# Shaping an antibody Fv against a DUF1828 protein

The site on this DUF1828 domain-containing protein from Pseudomonadota poses a mixed chemical problem. Glutamate-rich helices adjoin lysine-bearing loops and hydrophobic strands, so an antibody must cover nonpolar surface without burying unpaired charges.

Target sequence: MLELTFFDTTSTPKIISVSEHCYERLAEIGFSKKVDYKNNDLTIEGESYSINSVELTEENRKTLLALIEGERQEELEKIFRQIDENPTIKEIRENLFYVKELTEIYKALKAEGNIYFSYE

Starting Fv: VH: QVQLVQSGAEVKKPGASVKVSCKGSGYTFDVHGYHWVRQAPGQRLEWIGEINPIFDNIKYNQKFKGRVTLTVDISASTAYMELSSLRSEDTAVYYCARDATSDYDGEVKEIWGQGTLVTVSS VL: DVVMTQSPLSLPVTPGEPASISCRSSQSLLYNNGINRLNWYLQKPGQSPQLLIYGASNRASGVPDRFSGSGSGTDFTLKISRVEAEDVGVYYCMQKGFVQNTFGQGTKVEIK

Predicted complex (target, then binder):
Amino acid sequence: MLELTFFDTTSTPKIISVSEHCYERLAEIGFSKKVDYKNNDLTIEGESYSINSVELTEENRKTLLALIEGERQEELEKIFRQIDENPTIKEIRENLFYVKELTEIYKALKAEGNIYFSYE
Amino acid sequence: QVQLVQSGAEVKKPGASVKVSCKGSGYTFDVHGYHWVRQAPGQRLEWIGEINPIFDNIKYNQKFKGRVTLTVDISASTAYMELSSLRSEDTAVYYCARDATSDYDGEVKEIWGQGTLVTVSS
Amino acid sequence: DVVMTQSPLSLPVTPGEPASISCRSSQSLLYNNGINRLNWYLQKPGQSPQLLIYGASNRASGVPDRFSGSGSGTDFTLKISRVEAEDVGVYYCMQKGFVQNTFGQGTKVEIK
């Protein structure tokens, strides 16, 4: 499953499963390029692993949040245009589902307890 | 049509290396993760590793670390698995798979290649 | 290392009857997002594996609703409500870890 994983140092990691469209769009808007990925040593369930991840510093968090906010704004504008063009039920559901995915990612990035993020 | 097509069967001697290819078509290749799985005759499925091309993120089953190398050629839409220092117990069918994805209807699919038989015999 | 244990390893069935396969994990697969990282696969004779169930209970695309998954934490079950002849093959559970994936031993389902 395409997944975004958020880590803190003390608990089971938080995983967000994303659609193929969401995954492709996150890559295109810059989740792969606008923050530095490194091999970080993370402790997961008492074991240390080297995981390609981003440390969620204040700067990195701001960068990723800005990407998500921009993408949500663009998607809402698309929904508005669709309403004027008599959209199908399928089209509406797809756009709302994507907005929901972006909102889950936004909430995870805002959660200050999350200190690392990986993109699997 | 979304599909993965693997290279043909190989016969190798112990100590040699093999490189199996897995060509994807019908989708954007580089924004997906690719798993490799093998199955020795009569045995369970065994996970080998995963590569994510965009993040250059590679995971290996520790059993194979040091002998297996996963790579991609994005321009050719092809993933590769190379296994070195072959032994008779490496005789297996090797599969590639594109990691599961969800469409907007919530339909999840995972795409598998047809498998590549690698036979290691002296 | 996560160990995955299936039971039974061989399951002869009569078409039209239910079937049930158990999978146990040596570690909890339940994550704090409420999702169990467990998949079920079917490998039909001579074919590649196919995903049946993801997240312990969600059917993959094109999988008939006679297949259902249940369980949480360390104990999981795959059920087939009415077995059909095309359901023969080997069923695998798999845990999806952050750094490794692990399959169970497999359960061979065959017509008796």
């Amino acid at each position: 499953m395409l997944e975004l994983t958020f880590f803190d140092t003390t608990s089971t990691p938080k995983i967000i499963s994303v659609s193929e469209h969401c995954y492709e769009r996150l890559a295109e808007i810059g989740f792969s390029k606008k923050v530095d990925y490194k091999n970080n040593d993370l402790t997961i369930e008492g074991e240390s692993y080297s995981i390609n991840s981003v440390e969620l510093t204040e700067e990195n968090r701001k960068t990723l949040l800005a990407l998500i906010e921009g993408e949500r704004q663009e998607e809402l504008e698309k929904i508005f245009r669709q309403i004027d063009e008599n959209p199908t039920i399928k089209e509406i559901r797809e756009n709302l589902f994507y907005v929901k995915e972006l909102t889950e990612i936004y909430k995870a990035l805002k959660a200050e307890g999350n200190i690392y993020f990986s993109y699997e | 049509q979304v599909q993965l097509v693997q290279s043909g069967a190989e016969v190798k001697k112990p100590g040699a290396s093999v490189k199996v290819s897995c060509k994807g078509s019908g989708y954007t290749f580089d924004v997906h993760g690719y798993h490799w799985v093998r199955q020795a005759p009569g045995q369970r499925l065994e996970w080998i590793g995963e590569i994510n091309p965009i993040f250059d993120n590679i995971k290996y089953n520790q059993k194979f670390k040091g002998r297996v190398t996963l790579t991609v050629d994005i321009s050719a839409s092809t993933a590769y698995m190379e296994l070195s220092s072959l032994r008779s117990e490496d005789t297996a069918v090797y599969y590639c798979a594109r990691d599961a994805t969800s469409d907007y209807d919530g339909e999840v699919k995972e795409i598998w290649g047809q498998g590549t038989l690698v036979t290691v015999s002296s | 290392d996560v160990v995955m244990t299936q039971s039974p390893l061989s399951l002869p069935v009569t078409p039209g009857e239910p079937a049930s396969i158990s999978c146990r994990s040596s570690q909890s697969l339940l994550y704090n997002n409420g999702i169990n990282r467990l998949n079920w696969y079917l490998q039909k004779p001579g074919q590649s594996p196919q995903l049946l169930i993801y997240g312990a209970s969600n059917r993959a695309s094109g999988v008939p609703d006679r297949f259902s998954g249940s369980g949480s934490g360390t104990d999981f079950t795959l059920k087939i409500s009415r077995v059909e002849a095309e359901d023969v093959g080997v069923y695998y559970c798999m845990q999806k870890g952050f750094v490794q994936n692990t399959f169970g031993q497999g359960t061979k389902v065959e017509i008796k």

All structures and binding outcomes here are computer predictions, not measurements. Antibody residues are labelled VH or VL and numbered sequentially along each chain. Each trial modifies the current lead, initially the starting Fv, and is compared with it.

## Trial 1

With VH p.Asp103Arg and p.Tyr104Ile in CDR-H3, predicted affinity falls. VH Asp103 has no steady partner, whereas VH Tyr104 hydrogen-bonds to target His21 and rests against target Glu94. Isoleucine cannot supply that bond, but the variant cannot be placed reliably, leaving the cause uncertain.

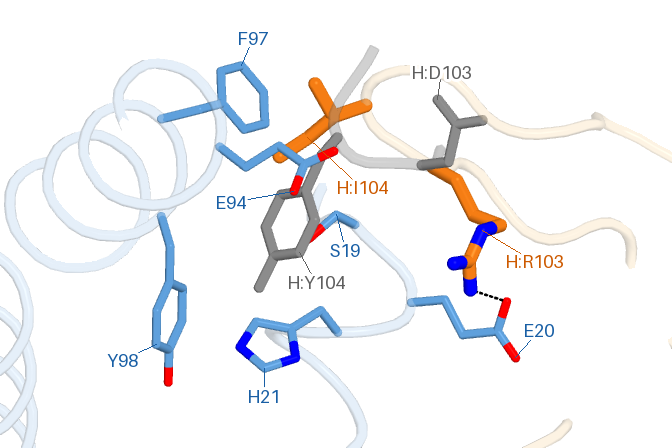
VH p.Asp103Arg and p.Tyr104Ile near target His21 and Glu94, with old side chains gray, new ones orange and target residues blue. The close-ups each come from a single predicted structure, whose polar contacts are dashed; only those that persist from model to model count as bonds in the text.

## Trial 2

VH p.Val31Gln (CDR-H1) and p.Phe55Asn (CDR-H2) are expected to reduce affinity. The valine touches target Tyr23 and Glu24, while the phenylalanine nestles among target Phe31, Ser32, Tyr37 and Tyr119. No dependable binding geometry emerges, perhaps because polar amides replace nonpolar contacts.

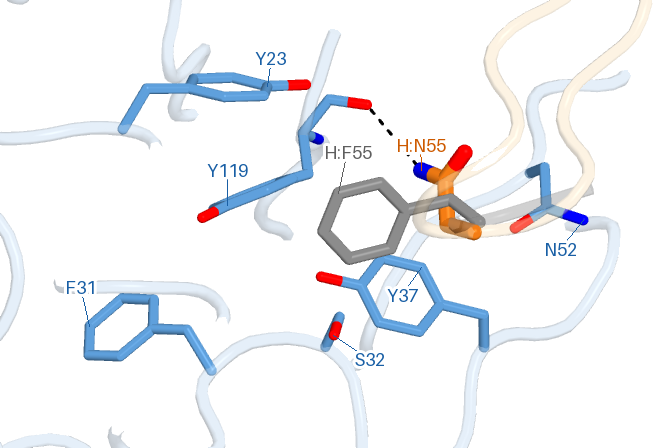
VH p.Phe55Asn beside target Phe31, Tyr37 and Tyr119.

## Trial 3

Combining VH p.Asp56Asn (CDR-H2) and p.Ser102Met (CDR-H3) with VL p.Tyr31Leu and p.Asn32Ser (CDR-L1) improves the modelled interface, and all four carry forward. VH 56 still grazes target Asn52, and VH 102 keeps its backbone bond to target Glu20. The smaller VL residues retain target Ile15 and Thr12 respectively but shed other contacts, which leaves the gain unexplained.

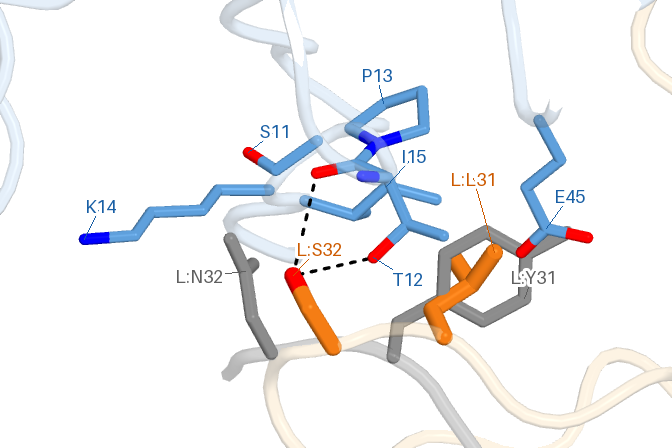
VL p.Tyr31Leu and p.Asn32Ser near target Thr12, Lys14 and Ile15.

## Trial 4

VH p.Met102Tyr with VL p.Asn33Tyr (CDR-L1) leaves predicted affinity about level, so neither is kept. VH Tyr102 reaches target Phe97 and hydrogen-bonds to target Ser17, Ser19 and Glu101. Bonds to the target backbone at Glu20 (from VH) and Ile15 (from VL) disappear, possibly offsetting those gains.

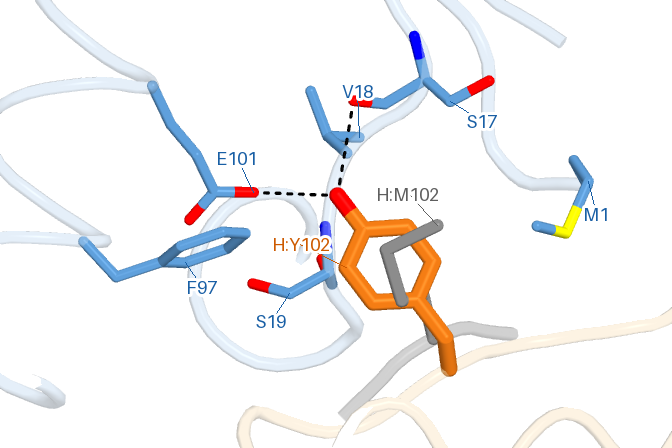
VH p.Met102Tyr among target Ser17, Ser19, Phe97 and Glu101.

## Trial 5

For VH p.Arg98Leu (CDR-H3) with VL p.Leu31Pro, the predicted effect is strongly negative. The arginine only brushes target Glu20, and VL Leu31 leans on target Ile15. Proline may distort CDR-L1, although the variant's placement is too uncertain to tell.

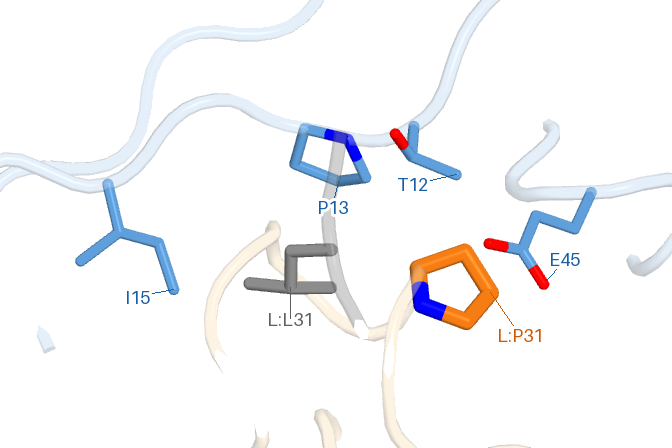
VL p.Leu31Pro, overlaid on the earlier design's pose, near target Ile15.

## Trial 6

VH p.His32Tyr (CDR-H1) and p.Ile54Glu (CDR-H2) are expected to enhance affinity and join the current lead. Tyrosine preserves the hydrogen bond to target Glu20, adds one to Glu24 and extends to Leu2 and Tyr23. Glutamate keeps isoleucine's contact with target Ala27, adding a hydrogen bond to Ser32 and a salt bridge to Lys33. Both plausibly satisfy nearby polar groups without sacrificing packing.

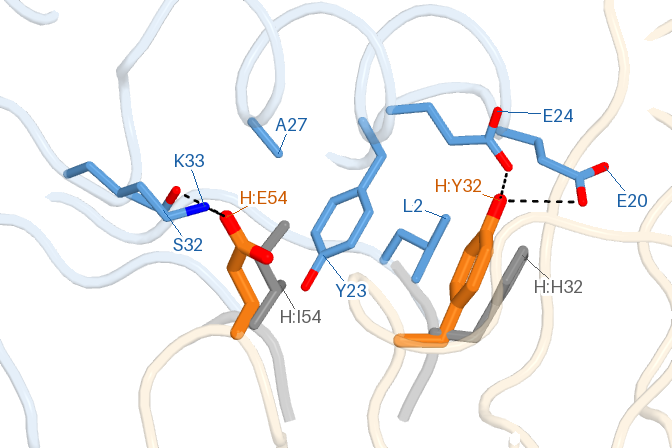
VH p.His32Tyr and p.Ile54Glu with target Glu20, Glu24, Ser32 and Lys33.

## Trial 7

The predicted effect of VH p.Met102Trp and p.Tyr104Gln is roughly neutral, and the current lead stands. Tryptophan adds contacts with target Ser17 and Phe97, while glutamine only skims the tyrosine's patch around target His21 and Glu94. One ring may compensate for losing the other.

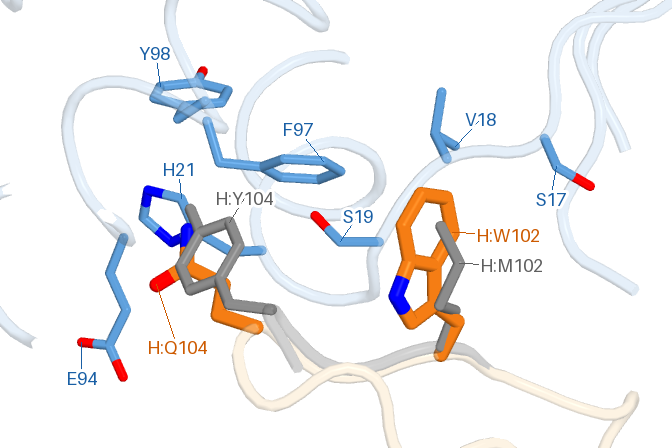
VH p.Met102Trp and p.Tyr104Gln near target Ser17, His21 and Phe97.

## Trial 8

With VH p.Tyr32His and p.Tyr104Pro, the modelled interface deteriorates. Histidine still bonds to target Glu24 but loses Leu2 and Tyr23. Proline retains only target Glu94 from a patch including His21, Phe97 and Tyr98. Reduced aromatic coverage is a likely cost.

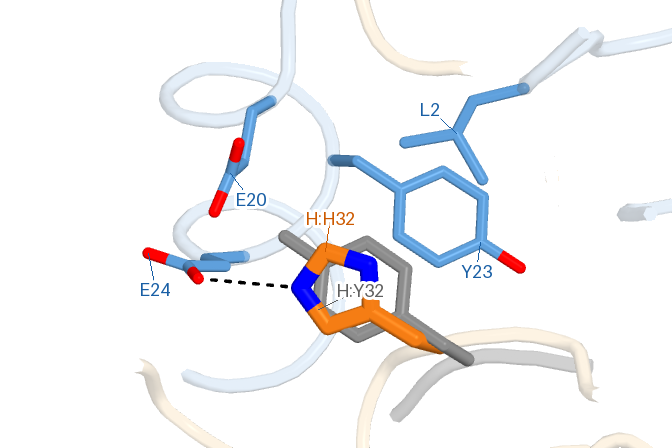
VH p.Tyr32His beside target Leu2, Glu20, Tyr23 and Glu24.

## Trial 9

The variant carrying VH p.Thr28Pro (CDR-H1) and p.Glu54Asn is expected to be a stronger binder and becomes the current lead. Proline settles against target Glu24, which threonine scarcely reaches. Asparagine exchanges the salt bridge to target Lys33 for a backbone hydrogen bond and also bonds to target Ser32 and Tyr119, suggesting that charge is dispensable here.

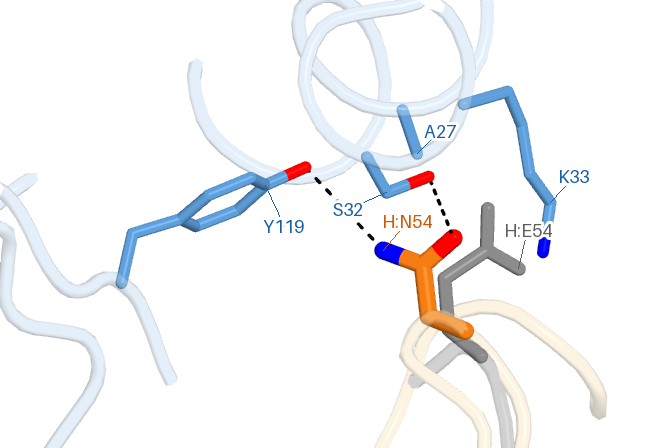
VH p.Glu54Asn near target Ser32, Lys33 and Tyr119.

## Trial 10

After VH p.Tyr34His (CDR-H1) and p.Asn54Glu, predicted affinity rises, and both are retained. Neither residue at VH 34 steadily contacts the target. Glutamate holds target Ser32 but loses asparagine's bonds to Lys33 and Tyr119. These contacts do not explain the gain, which may be indirect.

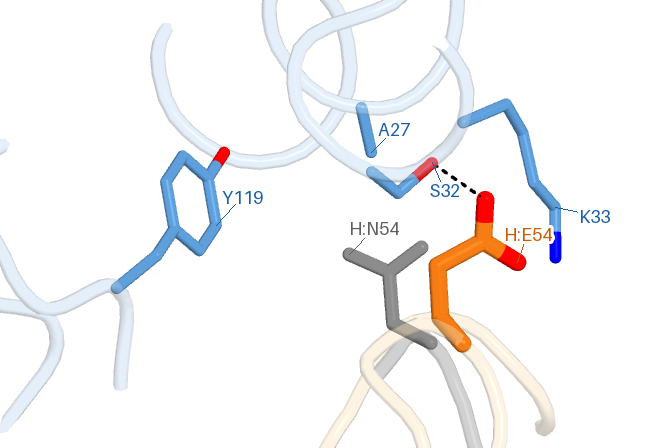
VH p.Asn54Glu near target Ser32, Lys33 and Tyr119.

## Trial 11

VH p.Tyr32Arg and p.Phe55His make little difference to predicted affinity and are dropped. Arginine trades tyrosine's packing for salt bridges to target Glu20 and Glu24. Histidine preserves the ring contacts with target Tyr37 and Tyr119 and hydrogen-bonds to Asn52 and the Tyr119 backbone. The cost of desolvating these polar groups may cancel their benefit.

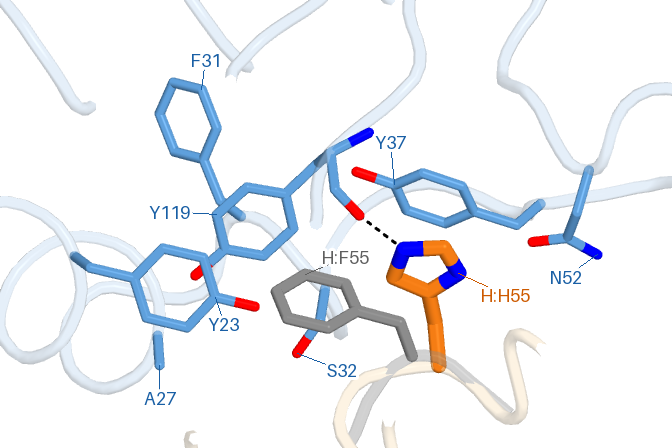
VH p.Phe55His among target Tyr37, Asn52 and Tyr119.

## Trial 12

With VH p.Thr101Pro and p.Tyr104Gly in CDR-H3, predicted affinity falls sharply. Proline stays against target Leu2 and Glu20 but lacks threonine's hydrogen bond to the latter. Glycine all but vacates target Ser19, His21, Glu94 and Phe97. Lost packing and altered loop flexibility could both contribute.

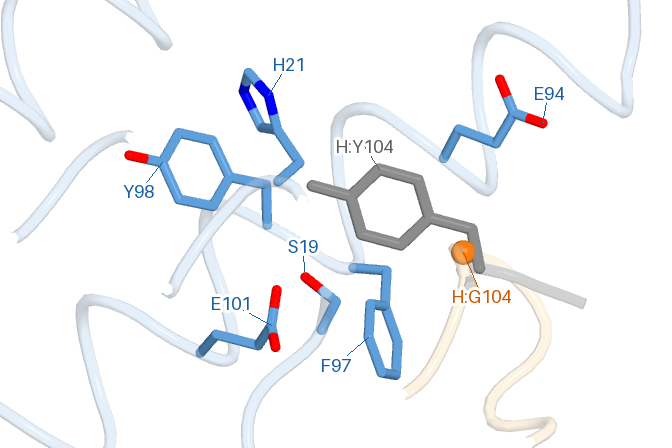
VH p.Tyr104Gly facing target His21, Glu94 and Phe97.

## Trial 13

An Fv with VH p.Asn57Asp (CDR-H2) and VL p.Ile35Pro (CDR-L1) is expected to be a much weaker binder. The original residues touch target Asn52 and Ile15 respectively. The variant has no trustworthy docked arrangement, so added charge and loop distortion remain only possible causes.

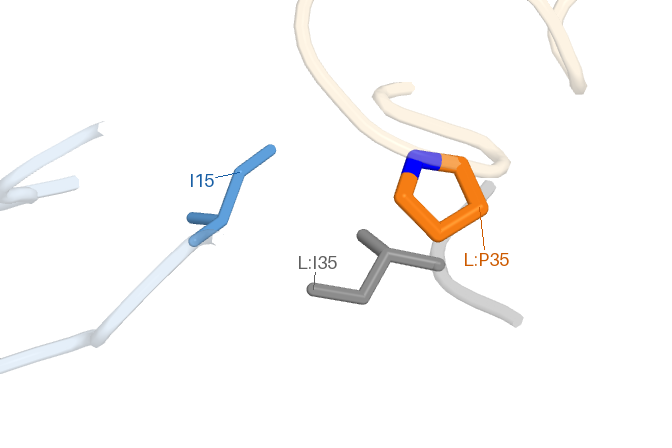
VL p.Ile35Pro, overlaid on the earlier design's pose, beside target Ile15.

## Trial 14

Together, VH p.Phe55Val, p.Asn57Ser and p.Ala100Leu (CDR-H3) and the VL framework mutation p.Tyr54Phe have a negative predicted effect. Valine keeps target Tyr37 and Tyr119 but loses Ser32, and serine still meets target Asn52. VH Leu100 gains target Met1, which VL Phe54 retains. Removing the VH 55 ring may matter, but these modest contact changes settle little.

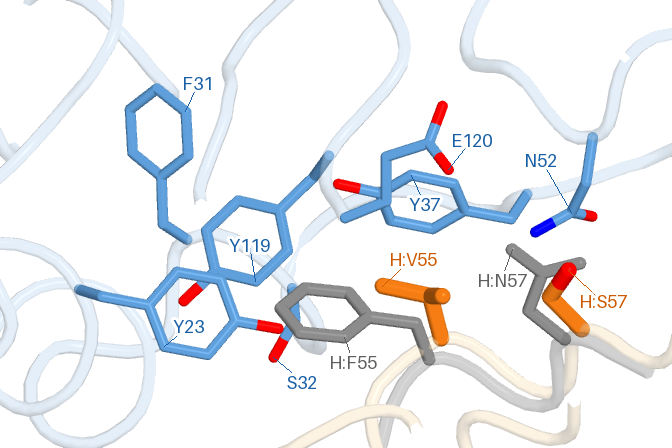
VH p.Phe55Val and p.Asn57Ser near target Tyr37, Asn52 and Tyr119.

## Trial 15

VH p.Thr101Gly and VL p.Leu31Thr improve the modelled interface and enter the current lead. Glycine gives up the hydrogen bond to target Glu20, while VH Arg98 gains a salt bridge there. VL Thr31 keeps target Ile15, and VL Ser32 gains hydrogen bonding with target Thr12. Smaller residues may let their neighbours settle better.

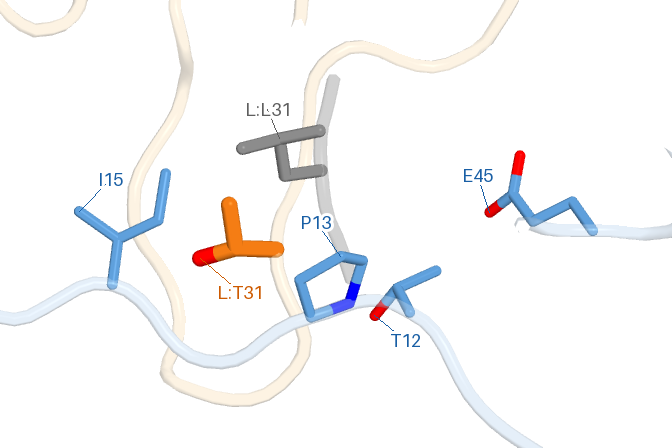
VL p.Leu31Thr beside target Thr12, Pro13 and Ile15.

## Trial 16

VH p.Tyr32Lys and p.Glu54Asp are expected to reduce affinity greatly. Lysine pairs with target Glu20 and Glu24 but abandons Leu2 and Tyr23. Aspartate, apparently too short, loses the bonds to target Ser32 and Lys33. Arginine makes a similar trade to lysine in trial 11 without a net penalty, which casts suspicion on aspartate without isolating it.

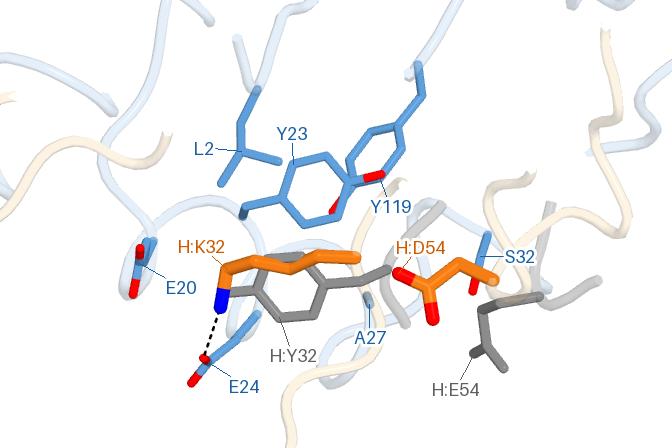
VH p.Tyr32Lys and p.Glu54Asp with target Glu20, Glu24 and Ser32.

## Trial 17

Under VH p.Tyr32Phe, p.Gly101Leu and p.Tyr104Phe plus VL p.Ser32Gly, the modelled interface deteriorates severely. The phenylalanines still pack but cannot hydrogen-bond to target Glu24 and His21, and glycine loses serine's side-chain bonds to the target backbone at Thr12 and Pro13. Leucine presses against target Glu20, whose salt bridge with VH Arg98 disappears. Missing hydroxyls and added bulk may share responsibility.

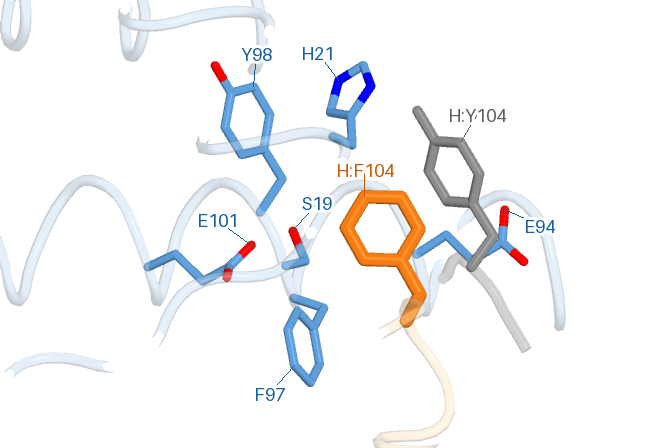
VH p.Tyr104Phe against target His21, Glu94 and Phe97.

## The final design

The best design comes from trial 15 and is expected to be a far stronger binder than the start, with a confidently modelled interface. It carries VH p.Thr28Pro, p.His32Tyr, p.Tyr34His, p.Ile54Glu, p.Asp56Asn, p.Thr101Gly and p.Ser102Met, with VL p.Tyr31Thr and p.Asn32Ser.

Final Fv: VH: QVQLVQSGAEVKKPGASVKVSCKGSGYPFDVYGHHWVRQAPGQRLEWIGEINPEFNNIKYNQKFKGRVTLTVDISASTAYMELSSLRSEDTAVYYCARDAGMDYDGEVKEIWGQGTLVTVSS VL: DVVMTQSPLSLPVTPGEPASISCRSSQSLLTSNGINRLNWYLQKPGQSPQLLIYGASNRASGVPDRFSGSGSGTDFTLKISRVEAEDVGVYYCMQKGFVQNTFGQGTKVEIK

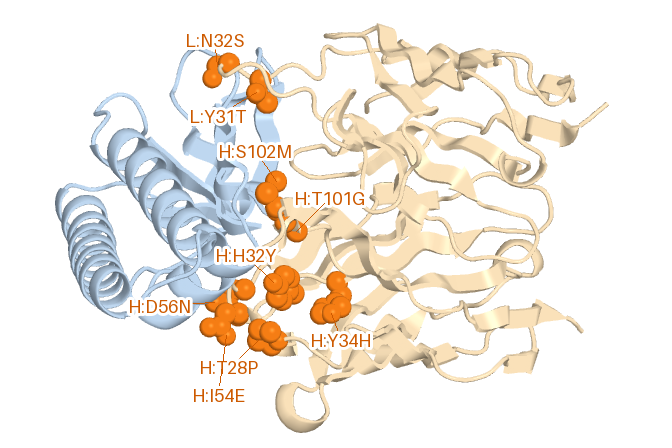
The final complex, with the target pale blue, the Fv pale orange and mutated side chains as orange spheres.

## What this target wants

Because mutations always arrive together, individual preferences are inferences. On the target's helices, the predictions favor rings that also hydrogen-bond: VH Tyr32 at target Tyr23 and Glu24, and VH Tyr104 at target His21 and Glu94. They also favor a ring at VH 55 against target Tyr37 and Tyr119, and glutamate or asparagine at VH 54 to reach target Ser32 and Lys33.

Small residues appear to suit other positions. VH Gly101 accompanies the salt bridge from VH Arg98 to target Glu20, while VL Thr31 and Ser32 fit along target Thr12 to Ile15. VL Phe98 covers the hydrophobic strands, and VL Arg37 and VH Lys59 pair with target Glu3 and Glu120, though these three go untested.

The predictions discourage combinations that put proline at VL 31 or 35, shorten VH 54 to aspartate, strip several hydrogen-bonding hydroxyls, or remove interface rings without compensating contacts.